# Editing a minibinder against a Chloroflexota tRNA pseudouridine synthase

Target sequence: MTGQDRYRATIEYDGTDFLGFQIQARGRTVQGEIEKTLQQVTQSSVRLDGAGRTDTGVHATGQVIAFNVKWKHSLTDLQRALNANLPDDIVISDLKL

Starting binder: MSQRELNEEKSRRLRALLLELLREAKRDGYDIAPPDEAFERRLGLIMAQHRDELIDLMERGDRASLRRMVVSWEGRYRARVRARQQ

Modelled complex:
Amino acid sequence: MTGQDRYRATIEYDGTDFLGFQIQARGRTVQGEIEKTLQQVTQSSVRLDGAGRTDTGVHATGQVIAFNVKWKHSLTDLQRALNANLPDDIVISDLKL
Amino acid sequence: MSQRELNEEKSRRLRALLLELLREAKRDGYDIAPPDEAFERRLGLIMAQHRDELIDLMERGDRASLRRMVVSWEGRYRARVRARQQ
Repeated sequence: MTGQDRYRATIEYDGTDFLGFQIQARGRTVQGEIEKTLQQVTQSSVRLDGAGRTDTGVHATGQVIAFNVKWKHSLTDLQRALNANLPDDIVISDLKL
Repeated sequence: MSQRELNEEKSRRLRALLLELLREAKRDGYDIAPPDEAFERRLGLIMAQHRDELIDLMERGDRASLRRMVVSWEGRYRARVRARQQ
């Protein structure tokens, strides 16, 4: 993991339009949207670590995720960039190392 | 007043303003449904996503931009609800 740091954050999401948290063979998932956004913002492939519910329509507050990425700006900048590019049914908060 | 308390006050003011702008748009003839609990939950997520930008617009008094945004969000929310009912 050359030059990468490990980040932790809390997510909240409205699960109504997701198949669930965990990526599956097809369909819209919370993990999929977050990983796509991380790639867009950091320009690197990033895989989430996180225990999540896979049920369709489940809402979450306070679910924890973690990921490894190289980021040269502040925590505030990363959180803002992620939230600016996420769909309106997911928010990231409390981003920390 | 602590920074945390100032931030919470700004968030409360922003939420109140956005809901007022929706009521204003409805009075002006736009097709706006009364906010229900599900819409207000979605609005809370959107506010958290874009907090700094929204607070900045509120503090500059740019009500026109805020109104366009919240009306757009309400419309997209209703369209999504209708699509689920098919």

The target is a tRNA pseudouridine synthase from Chloroflexota, or possibly one domain of it. The site is rich in acidic side chains: E12 on a strand, and D14, D17, D88 and D89 in loops. Alongside them lie the target's Y13 and V91 on strands, H59 in a loop and N83 on a helix.

The 86-residue binder meets this surface with helices 2 and 3. Each candidate is made from the current lead, the best design so far, and compared with it. All structures and binding effects here are computed, and experiments would be needed to confirm them.

## Candidate 1: D52N

Binder D52, on helix 2, forms a salt bridge with target R80. With asparagine in its place, predicted affinity falls. The model cannot place this binder reliably, but removing the charge behind that bridge is a plausible cause. D52 stays.

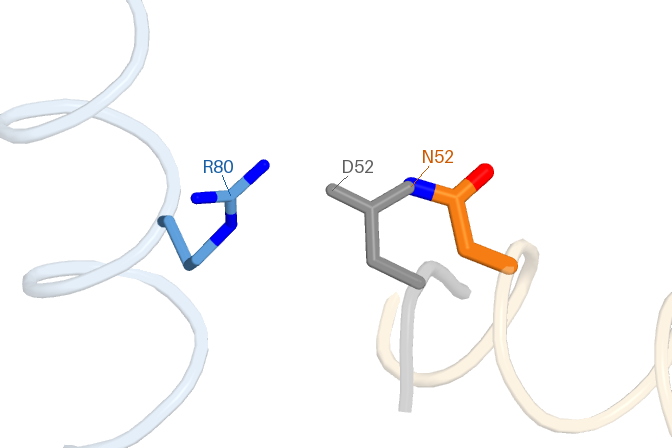
D52N beside target R80, with the old side chain gray, the new one orange and target residues blue. Dashes in these pictures mark polar contacts in a single prediction; the discussion ignores those that don't recur across predictions.

## Candidate 2: A48V

Valine replaces binder A48, a helix 2 residue resting against target V91. Predicted affinity falls, and the edit is dropped. No dependable complex emerges. Valine branches close to the backbone, which may suit this helix or its fit against the target poorly.

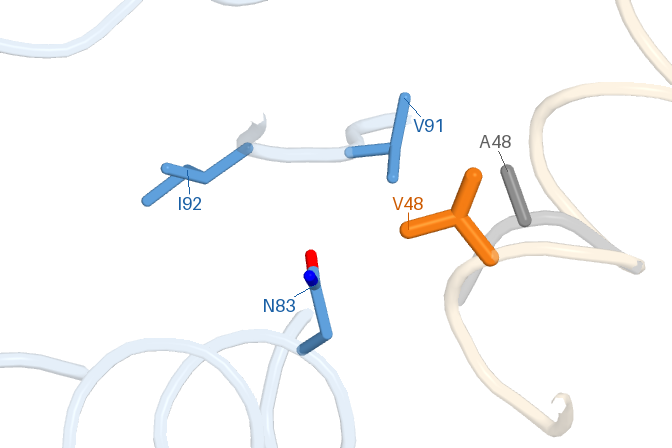
A48V with target N83, V91 and I92.

## Candidate 3: R41A and I46M

On helix 2, binder R41 grazes target D14 and H59, while I46 lies against target D88. Changing them to alanine and methionine makes predicted affinity fall. The binding geometry is uncertain, and the two effects cannot be separated. The starting design remains the current lead.

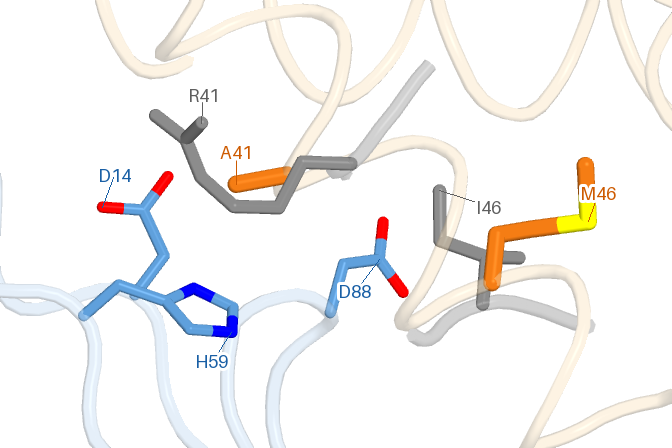
R41A and I46M with target D14, H59 and D88.

## Candidate 4: I46F

Here binder I46, which contacts target D88, alone becomes phenylalanine. Predicted affinity rises, making this the current lead.

F46 itself has no lasting contact with the target. Binder R41, however, gains a salt bridge to target D14, and Q49 adds hydrogen bonds to the target backbone at N83 and L86. Meanwhile binder R42 loses its bridges to D14 and D88, and binder R80 its bridge to D88. The benefit may be indirect, through a change in how the helix settles.

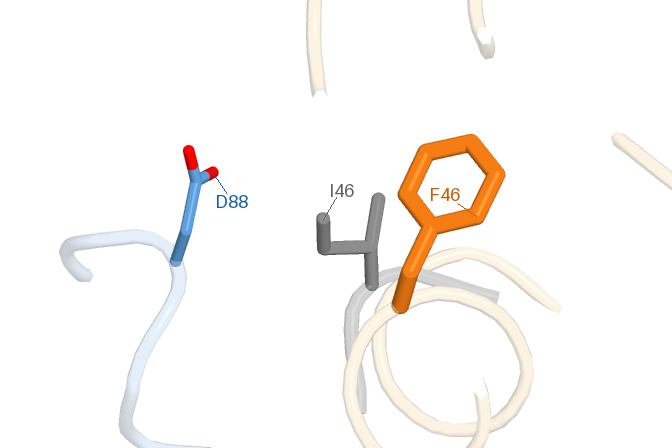
I46F with target D88.

## Candidate 5: R41H and R84K

Binder R41 now pairs with target D14 and hydrogen-bonds to H59; R84, on helix 3, pairs with target D17. With histidine and lysine in their places, predicted affinity falls sharply, and neither is kept. There is no trustworthy structure to inspect. Histidine, shorter and mostly neutral, probably substitutes poorly for arginine, though either edit could contribute.

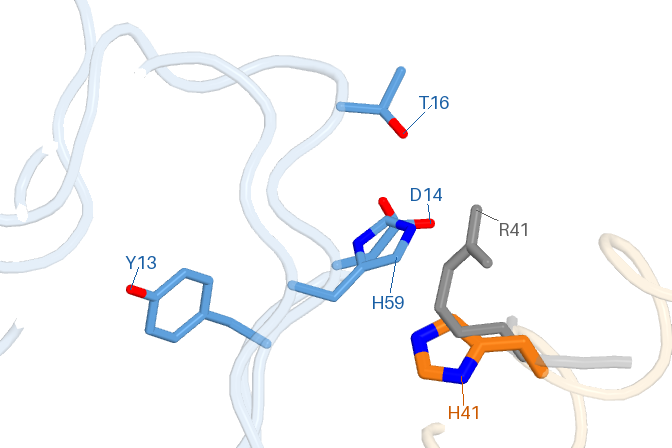
R41H with target Y13, D14, T16 and H59.

## Candidate 6: S11D and Q49K

Binder S11, on helix 1, has no stable target partner. Q49, on helix 2, lies against target N83 and V91 and hydrogen-bonds to the backbone of N83, L86, P87 and I90. Together the edits bring a rise in predicted affinity, and both carry forward.

K49 preserves those contacts, D11 stays off the interface, and binder A48 loosens from V91. Lysine's positive tip may suit a cluster of backbone carbonyl oxygens better than a neutral amide does, but its share of the gain is not isolated.

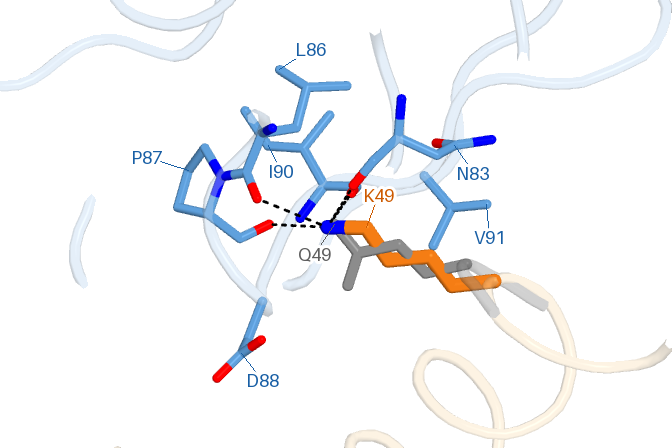
Q49K with target N83, L86, P87, D88, I90 and V91.

## Candidate 7: R41H and A48E

Histidine replaces binder R41, the partner of target D14 and H59, and glutamate replaces A48, which only brushes target E12 and V91. The result is a large fall in predicted affinity, so the current lead stands.

H41 merely skims target Y13 and T61. E48 meets V91, but binder L45 loses its packing with target Y13 and D89. Both the missing D14 bridge and an added acid near E12 could be costly.

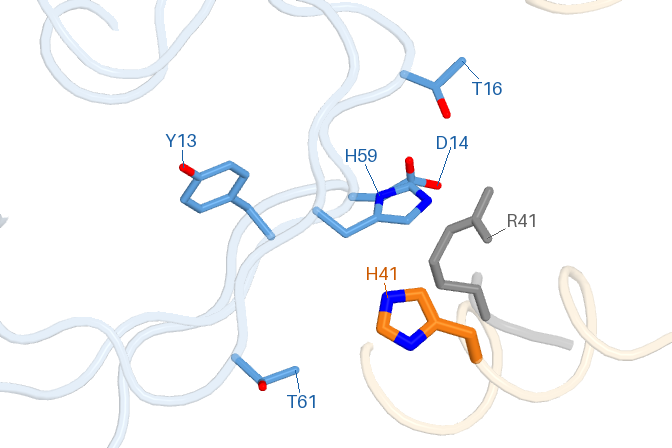
R41H with target Y13, D14, T16, H59 and T61.

## Candidate 8: K49L and W73T

Binder K49 bonds to the target backbone around P87, and W73, on helix 3, leans on target D88. Predicted affinity falls steeply when they become leucine and threonine, and the pair is discarded. No clear binding mode appears. Leucine's side chain cannot donate hydrogen bonds and threonine offers much less packing surface, so either may be responsible.

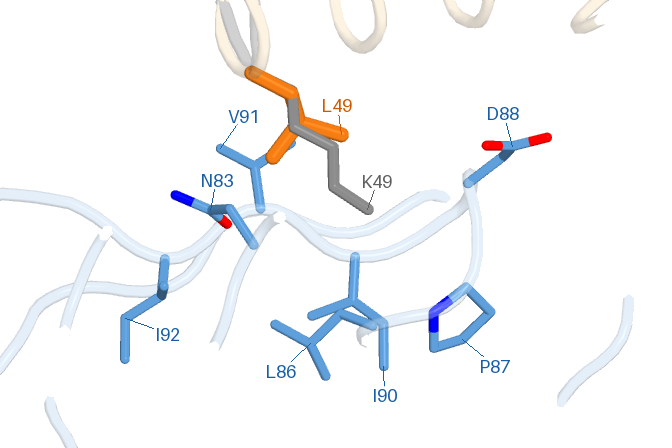
K49L overlaid on the earlier design's pose, with target N83, L86, P87, I90 and V91.

## Candidate 9: E9V and E53V

Two binder glutamates become valine: E9 on helix 1 and E53 on helix 2, neither in sustained contact with the target. Predicted affinity is essentially unchanged, and the current lead is retained. The valines do not engage the target either, which probably explains the tolerance.

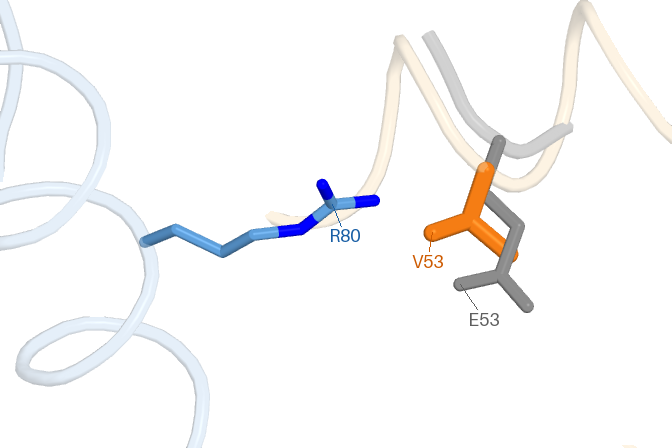
E53V with target R80.

## Candidate 10: R41N and R84K

These edits alter binder R41, which holds target D14 and H59, and R84, which bridges to target D17. Predicted affinity falls far below that of the current lead. K84 keeps the D17 bridge, whereas N41 finds no regular partner. This suggests, without isolating it, that position 41 needs arginine's reach and charge. Both arginines stay.

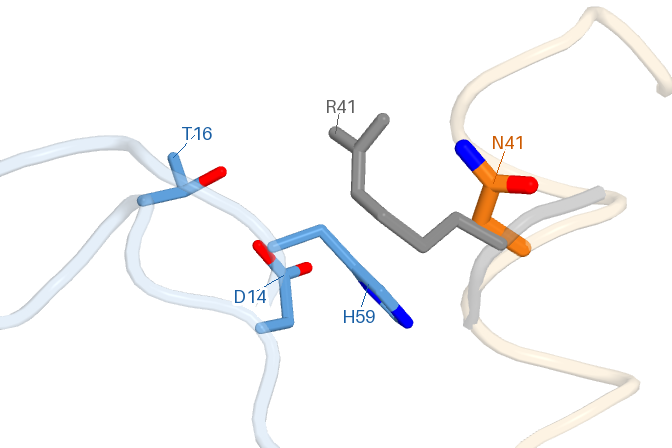
R41N with target D14, T16 and H59.

## Candidate 11: R76Q and R80E

On helix 3, binder R76 pairs with target D88. Binder R80 pairs with target D17 and D89, although it also lies near target R28, another positive charge. A steep fall in predicted affinity follows the edits, and both are rejected.

Q76 hardly reaches D88, E80 puts a negative charge beside it, and binder W73 loses contact with it. Binder K49 gains a bridge to D88 and R42 settles against D14 and D89, but these apparently cannot offset the lost charge pairing along helix 3.

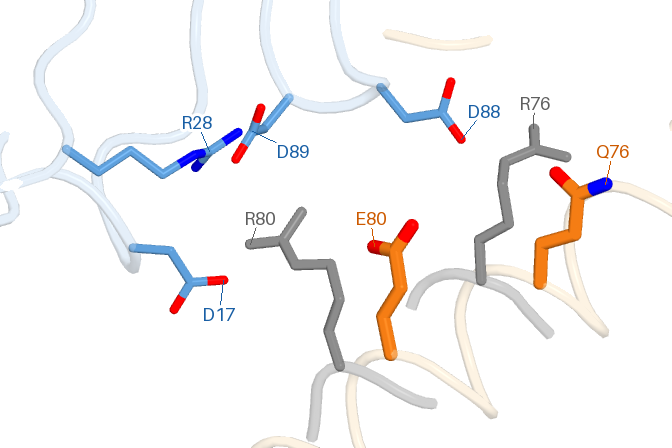
R76Q and R80E with target D17, R28, D88 and D89.

## Candidate 12: R41E and R76H

Binder R41 and R76, salt-bridged to target D14 and D88 respectively, become glutamate and histidine. Predicted affinity falls heavily, leaving the current lead in place. The binder's position is unresolved, but reversing one charge and largely removing another would be expected to work against both aspartates.

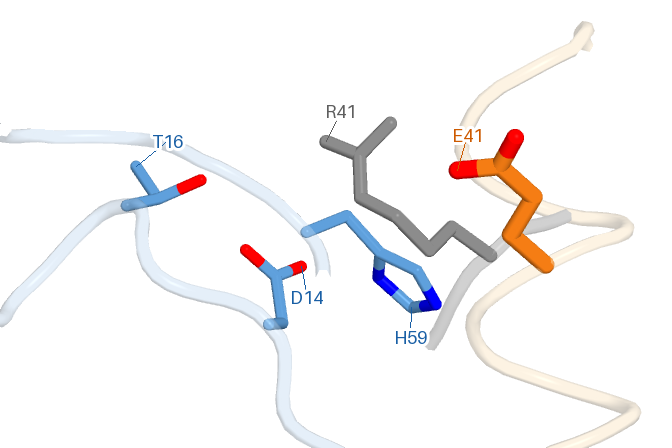
R41E with target D14, T16 and H59.

## Candidate 13: K49E and R84M

Binder K49 donates hydrogen bonds to the target backbone, and R84 pairs with target D17. Substituting glutamate and methionine produces a large fall in predicted affinity; neither carries forward. Without a credible complex, chemistry is the only guide: glutamate cannot donate to carbonyl oxygens, and methionine cannot form a salt bridge.

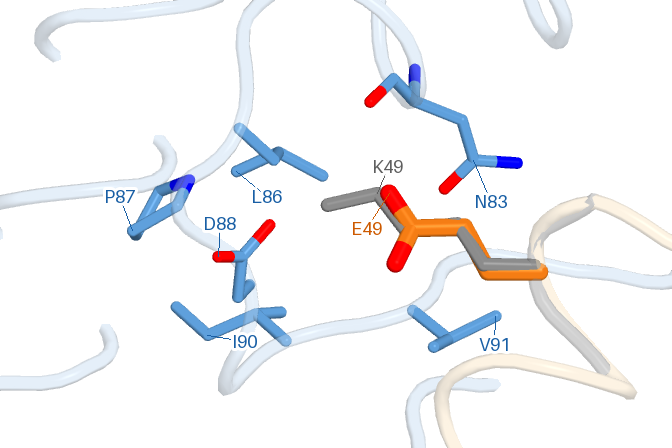
K49E overlaid on the earlier design's pose, with target N83, L86, P87, D88, I90 and V91.

## Candidate 14: L43F and A48K

On helix 2, binder L43 makes no consistent target contact, and A48 lightly touches target E12 and V91. With phenylalanine and lysine there, predicted affinity rises, and this becomes the current lead.

K48 forms a salt bridge with E12, while F43 remains off the interface. Binder R42 also gains packing with target D14 and D89 and a bridge to D17. The new pairing with E12 is a likely contributor, though F43 could help indirectly.

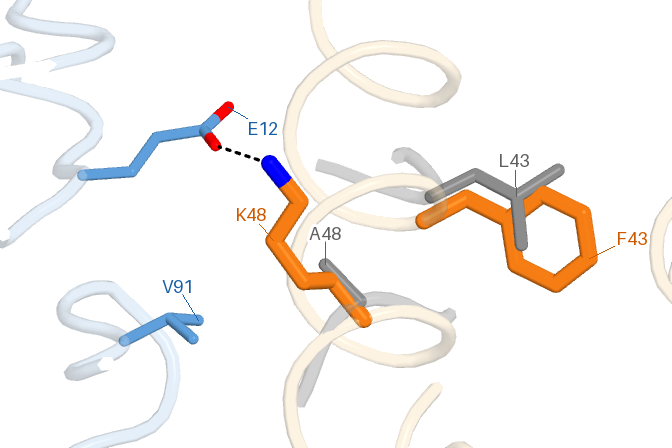
A48K and L43F with target E12 and V91.

## Candidate 15: A38E and H50F

Binder A38 and H50 both sit on helix 2 without a settled target partner. Predicted affinity rises on changing them to glutamate and phenylalanine, and both join the current lead.

E38 just reaches target T16, and F50 grazes target N83 and A84. Binder R41 loses its packing against D14 but keeps the salt bridge. These faint contacts do not explain the gain.

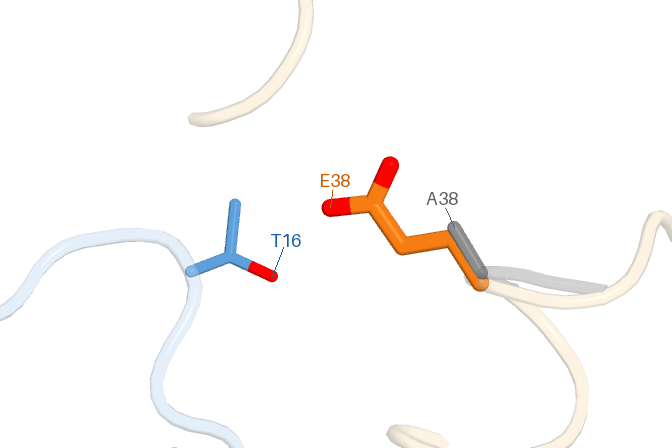
A38E with target T16.

## Candidate 16: L45A and K48E

Binder L45, on helix 2, nestles among target E12, Y13, D14, D89 and V91, and K48 pairs with E12. When they become alanine and glutamate, predicted affinity falls a long way, so the edits are set aside. The model offers no firm arrangement. Alanine probably leaves a gap, and glutamate may repel E12.

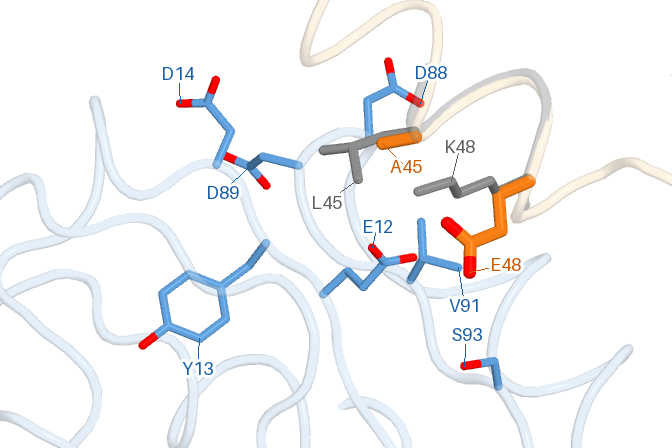
L45A and K48E overlaid on the earlier design's pose, with target E12, Y13, D14, D89 and V91.

## Candidate 17: R42I and L45R

Isoleucine replaces binder R42, which lies against target D14 and D89, and arginine replaces L45 in its niche by target Y13 and V91. Predicted affinity falls sharply, and the current lead holds. No convincing complex is found. Even among acids, arginine may fit leucine's space poorly, though losing R42 could also matter.

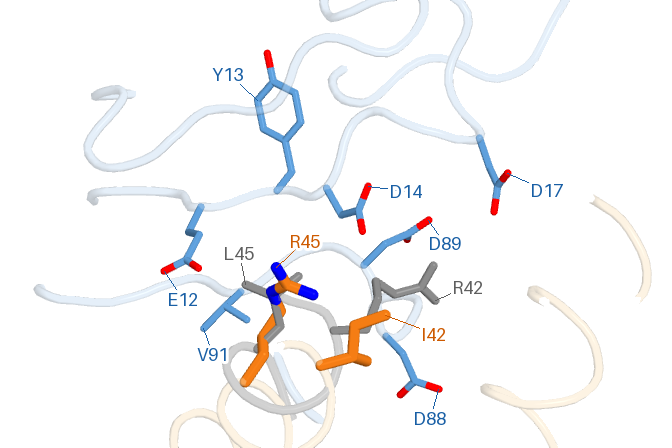
L45R and R42I with target E12, Y13, D14, D17, D88, D89 and V91.

## The final design

Candidate 15 is the best overall, carrying S11D, A38E, L43F, I46F, A48K, Q49K and H50F. Its predicted affinity is far above the starting design's, and its interface is modelled with confidence.

Final sequence: MSQRELNEEKDRRLRALLLELLREAKRDGYDIAPPDEEFERRFGLFMKKFRDELIDLMERGDRASLRRMVVSWEGRYRARVRARQQ

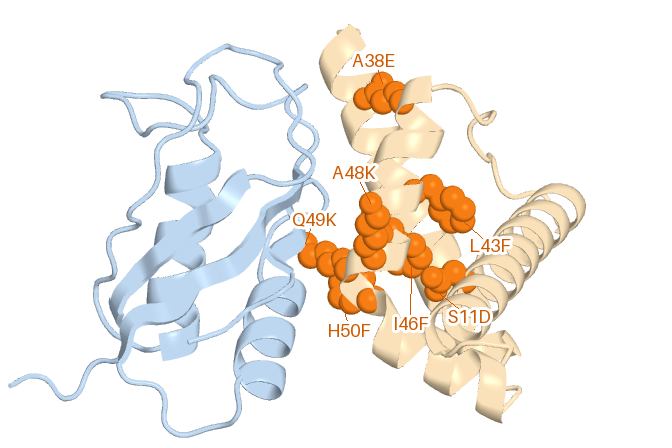
The final complex, with the target pale blue, the binder pale orange and side chains that differ from the start as orange spheres.

## What this target wants from a binder

The predictions favor long, positive side chains arranged around a leucine. On binder helix 2, L45 fills the patch by target Y13 and V91, with R42 resting on D14 and D89. Arginine at 41 reaches target D14 and H59, lysine at 48 pairs with E12, and lysine at 49 bonds to the backbone of N83, L86, P87 and I90. Phenylalanine is favored at 46, apparently for indirect reasons.

On helix 3, binder W73 and R76 give target D88 a broad ring and a countercharge. Binder R80 bridges to target D17 and D89, and R84 to D17, a contact lysine can also make.

The predictions disfavor acids at binder positions 41, 48, 49 and 80, shorter side chains at 41, valine at 48, alanine or arginine at 45, and asparagine in place of D52. Most of these preferences come from paired edits, so the overall pattern is better supported than the contribution of any one residue.